A minibinder against a putative Fis-like DNA-binding protein

The binder covers a largely helical surface of a putative Fis-like DNA-binding protein from Moraxellaceae, where aliphatic and aromatic side chains lie among charged and polar ones. All structures and binding outcomes described here come from computation, not measurement.

Target sequence: MMTPIPPTMTQQENTPLYNEVKKMVESYFMHLNGEQTTNMYETFLHEFEKPLLVAVMKHTRNNQSKAAQTLGLNRGTLRTKLKTHGLL

Starting design, 63 residues: SRKVLRKLAALIGVTLVILVVEELMRKNGASEDLVGMLEELLEDHEEAEREYEQAVREAEAAQ

The binder meets the target with two helices. Every change is to the binder, and each variant is made from, and compared with, the best design so far.

Problem: Is L16K/L41F predicted to weaken or strengthen association with the target?

Solution: To weaken it. In helix 1, L16 rests against the target's V21, M24 and F48, while L41 in helix 2 only grazes the target. The variant cannot be placed reliably. Burying a lysine's charge in a nonpolar patch is a likely cost, though L41F may contribute.

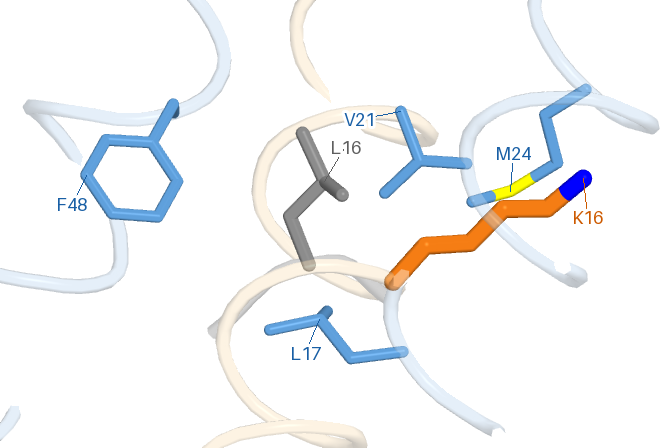
L16K laid onto the earlier design's pose, with the old side chain gray, the new one orange, and target residues L17, V21, M24 and F48 blue. Throughout, dashed lines are the polar contacts of just the one model drawn; the description keeps to bonds found in a majority of the models.

Problem: Would you expect V20F/E49R to push predicted affinity up or down?

Solution: Up, and both changes are kept. V20 in helix 1 brushes target F48, but at this stage F20 has no consistent contact, nor does either residue at position 49 in helix 2. Elsewhere, L8 and L11 gain target M24 and A9 gains target F44, while contacts with target H31 and E20 are lost. The binder may settle differently, but neither change can be credited alone.

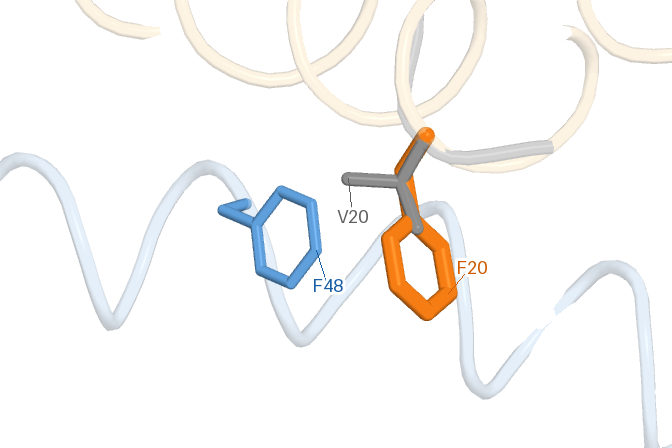
V20F near target F48, with the old binder laid onto the new pose.

Problem: Relative to the best design so far, is E40D/D44M modelled as a tighter or a looser binder?

Solution: Tighter, and both helix 2 changes carry forward. The shorter D40 keeps the salt bridge to target K58 and adds a hydrogen bond to target H59. Where D44 has no lasting contact, methionine lies against the target's nonpolar P51 and V54. Either gain could matter.

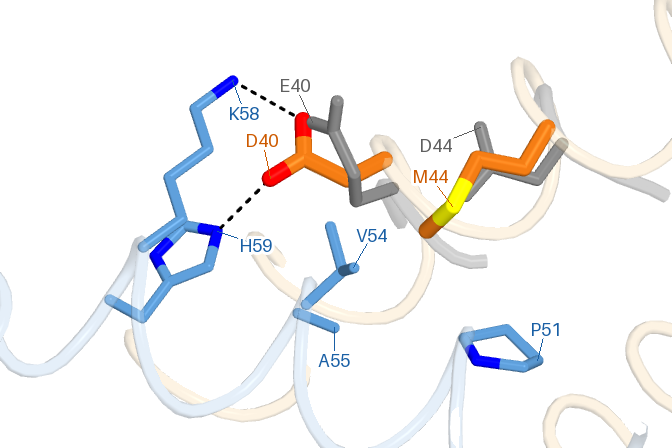
E40D/D44M with target P51, V54, A55, K58 and H59.

Problem: Does G13H/L16F weaken or strengthen the computed association?

Solution: It weakens it greatly. G13 in helix 1 lies just within reach of target E47, F48 and P51, and L16 fits against target V21 and F48. With rings at both positions, no dependable binding arrangement emerges, perhaps because one or both lack room.

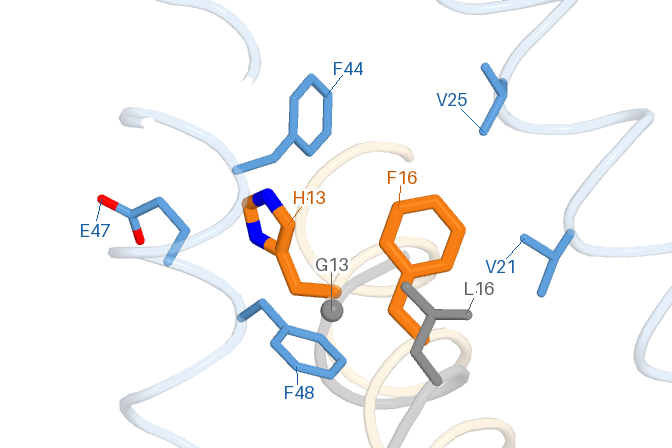
G13H/L16F with target V21, V25, F44, E47 and F48.

Problem: In your opinion, does I12W/V17W move predicted affinity up or down?

Solution: Far down. These helix 1 residues already sit in hydrophobic patches, I12 against target M24, V25 and F44, and V17 against target F48, P51 and L52. The variant's placement is uncertain. Tryptophan is hydrophobic too, so excess bulk is the likelier trouble.

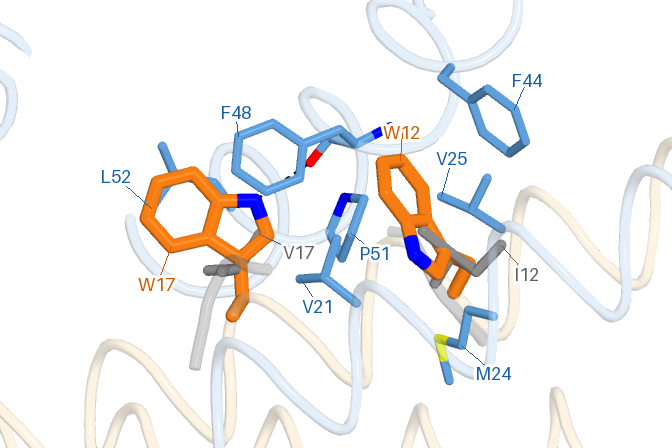
I12W/V17W with target V21, M24, V25, F44, F48, P51 and L52.

Problem: Is V17A expected to bind more tightly or more loosely than the best design so far?

Solution: Far more tightly, by prediction, and the change is kept. Alanine retains valine's contacts with target F48 and L52 but gives up P51, and binder I18 leaves target L17. Lost contacts alone do not explain the gain. Plausibly, branched valine crowds this spot and alanine lets the helices fit together; alanine also favors helix formation.

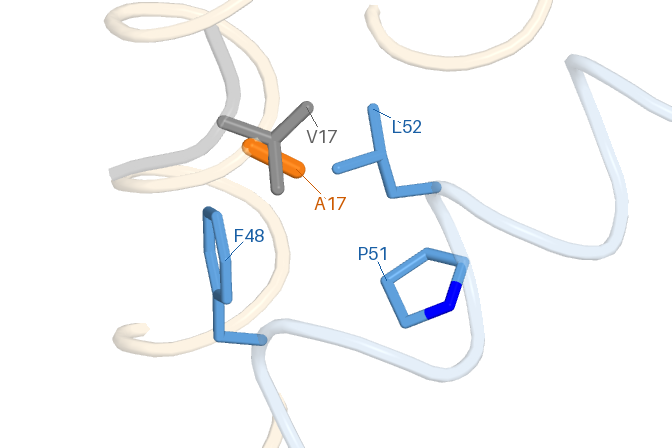
V17A with target F48, P51 and L52.

Problem: Does M25Y weaken or strengthen the modelled association?

Solution: It does neither, and is not kept. Neither methionine nor tyrosine holds a target contact from this helix 1 position, so the ring apparently has nothing to bind. Binder I18 regains target L17, while A17 loses target L52.

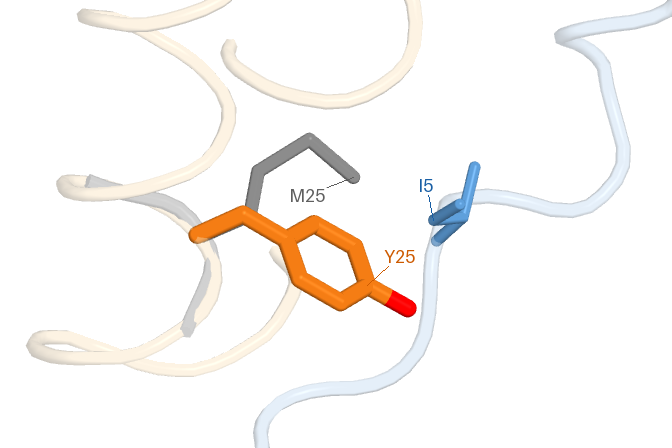
M25Y with target I5.

Problem: Which way would you say A17L/L24Y pushes predicted affinity?

Solution: Sharply down. Leucine at 17 reaches target P51 as well as F48 and L52, as valine does, and binder F20 loses the packing it now has on F48 and L52. The salt bridge from D33 to target K66 also goes. In helix 1, Y24 lacks L24's faint contact with target T70. Crowding at 17 would fit the valine and tryptophan results, although L24Y may share the blame.

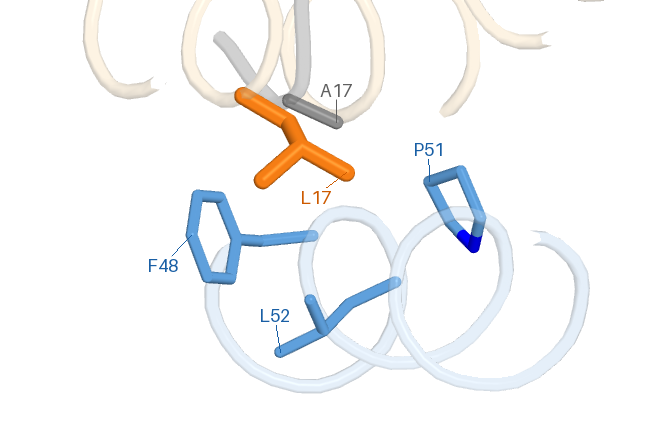
A17L with target F48, P51 and L52.

Problem: Is R26K/E39Y computed to be a tighter or a looser binder?

Solution: Neither; predicted affinity roughly matches the best design so far, which stands. R26 in helix 1 skims I5 in a target loop, and lysine makes no regular contact. Position 39 in helix 2 engages the target with neither side chain. Both sites seem peripheral.

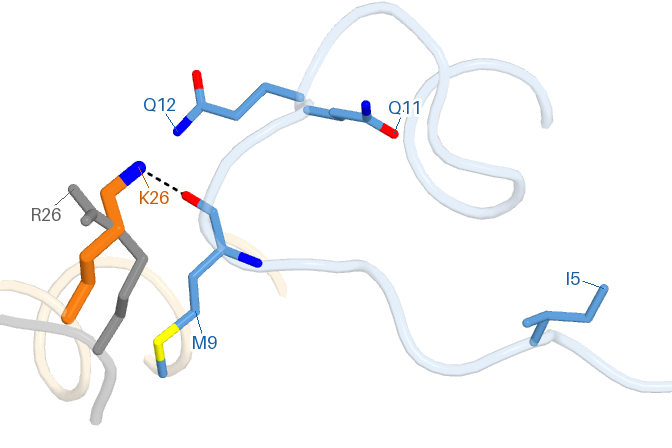
R26K with target I5, M9, Q11 and Q12.

Problem: Is E23R/D40G predicted to weaken or strengthen association?

Solution: To do neither, so it is set aside. Glycine removes D40's salt bridge to target K58 and hydrogen bond to target H59, and binder M37 also loses H59. In helix 1, R23 just reaches target Q12, where E23 has no stable partner. Either D40's polar links add little, or gains such as M44 meeting target A55 offset them.

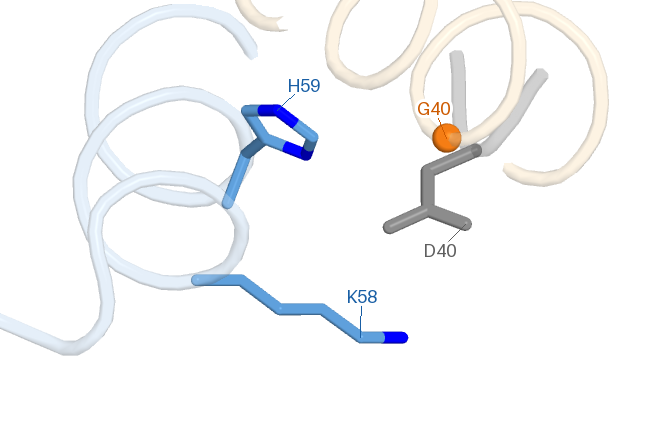
D40G with target K58 and H59.

Problem: Do you think R26H sends computed affinity up or down?

Solution: Neither direction, it seems, and R26 stays. Histidine drops arginine's glancing contact with target I5, while binder I18 picks up target L17. As with lysine, the result suggests that position 26 contributes little.

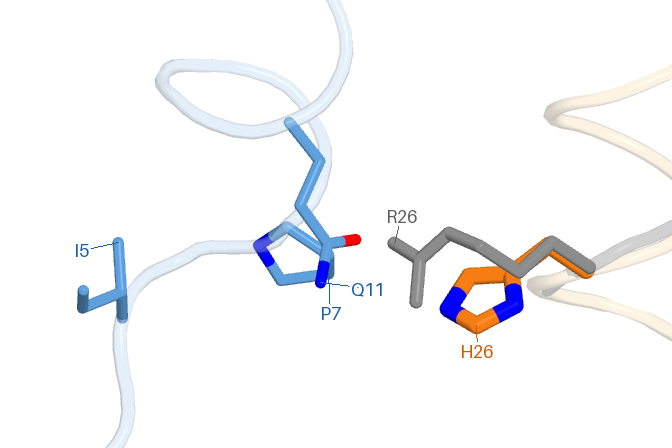
R26H with target I5, P7 and Q11.

Problem: Is L11R/H45N a tighter or a looser binder in the prediction?

Solution: Neither, and it is not carried forward. In helix 1, R11 preserves leucine's packing against target M24, presumably through its long hydrocarbon stem, and forms a salt bridge with target E20. In helix 2, N45 loses histidine's light touch on E20. Exposed salt bridges often barely repay the cost of displacing water, which may apply here.

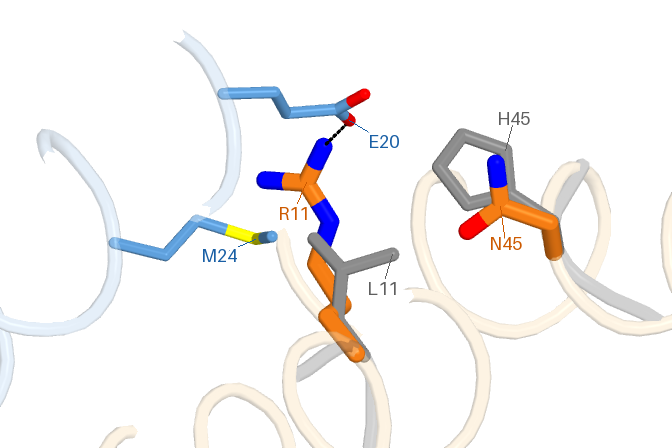
L11R/H45N with target E20 and M24.

Problem: Does A10D weaken or strengthen the predicted association?

Solution: It weakens it. A10 in helix 1 sits at the fringe of target E47, and aspartate puts a negative charge close to that glutamate. Repulsion is the probable cause, and alanine stays.

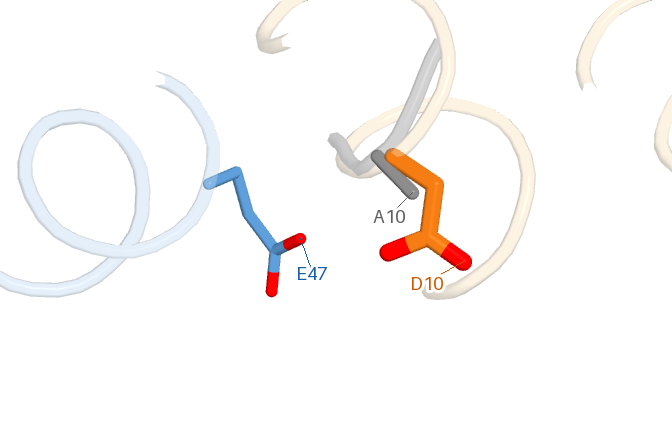
A10D with target E47.

Problem: What is your view of M25I/D40T: does modelled affinity go up or down?

Solution: It stays about level, and neither change is adopted. I25, like methionine, has no settled target contact. T40 loses the salt bridge to target K58, but still hydrogen bonds to H59 and now touches A55. Together with the glycine variant, this suggests that position 40 need not be charged.

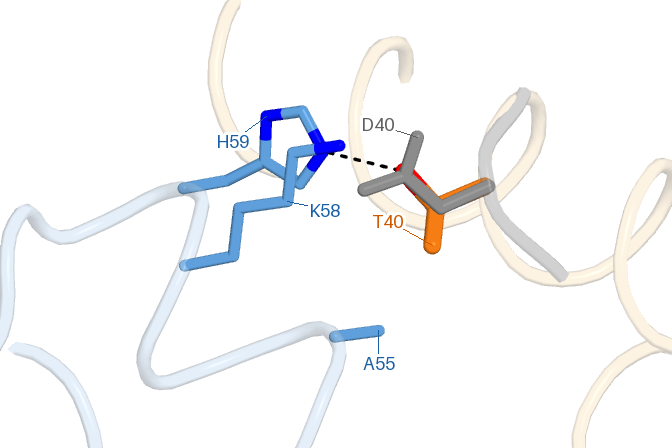
D40T with target A55, K58 and H59.

Problem: Compared with the best design so far, is L8V/L24K predicted to bind more tightly or more loosely?

Solution: About equally, so the earlier design stands. In helix 1, the shorter V8 holds target M24 and Y28 but lets go of S27, which gains a hydrogen bond from binder Y52. K24 lies along target L71, whereas leucine only brushes T70. These small exchanges may cancel.

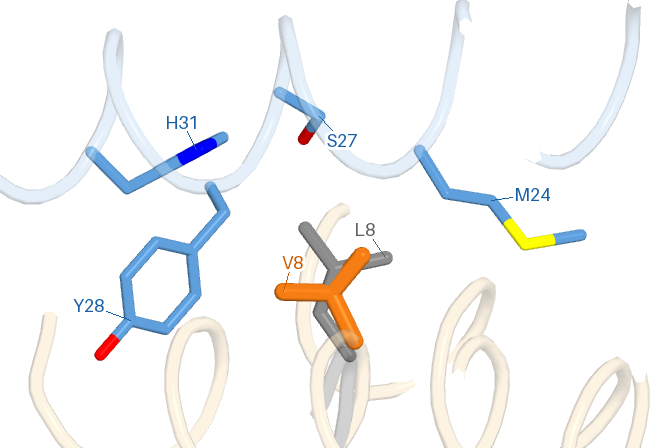
L8V with target M24, S27, Y28 and H31.

Problem: Does L19A/H45A weaken or strengthen the computed association?

Solution: It does neither, and is not retained. Trimming L19 in helix 1 leaves only a marginal contact with target L17, and A45 no longer grazes target E20. Binder D40 also stops packing against target K58. These contacts appear dispensable here.

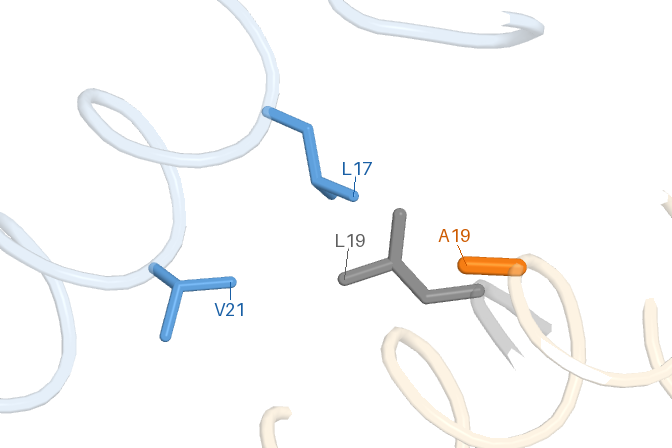
L19A with target L17 and V21.

The best design overall carries V17A/V20F/E40D/D44M/E49R and is predicted to bind far better than the start, with a confidently modelled interface.

Final sequence: SRKVLRKLAALIGVTLAILFVEELMRKNGASEDLVGMLEDLLEMHEEARREYEQAVREAEAAQ

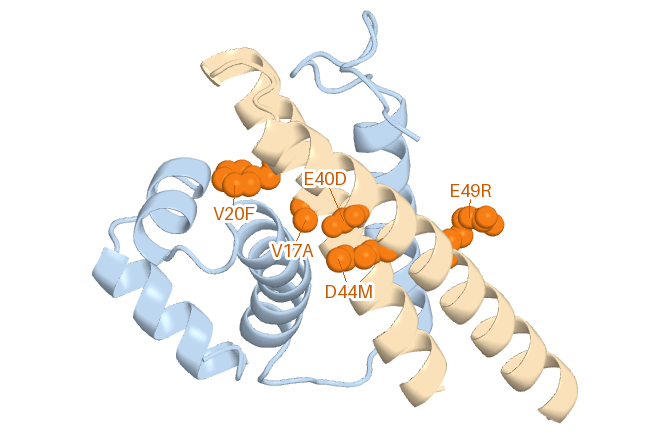
The final complex, with the target pale blue, the binder pale orange, and side chains that differ from the start as orange spheres.

The predictions favor a binder whose first helix presents a hydrophobic stripe of well-matched sizes. Binder V4, L5 and L8 cover the region around target Y28 and H31, while the medium-sized aliphatic I12 and L16 meet target V21, M24, V25, F44 and F48. Against target F48 and L52, the favored arrangement is a small alanine at 17, the clearest single gain, with F20 alongside.

On helix 2, the favored design sets nonpolar M37, L41 and M44 against target P51, V54, A55 and V56. D33 and D40 pair with target K66 and K58, though position 40 tolerates uncharged residues. The predictions argue against a negative charge at 10 and a larger side chain at 17. From combined changes, and so less certainly, they also discourage lysine at 16 and bulky rings at 12, 13 and 16.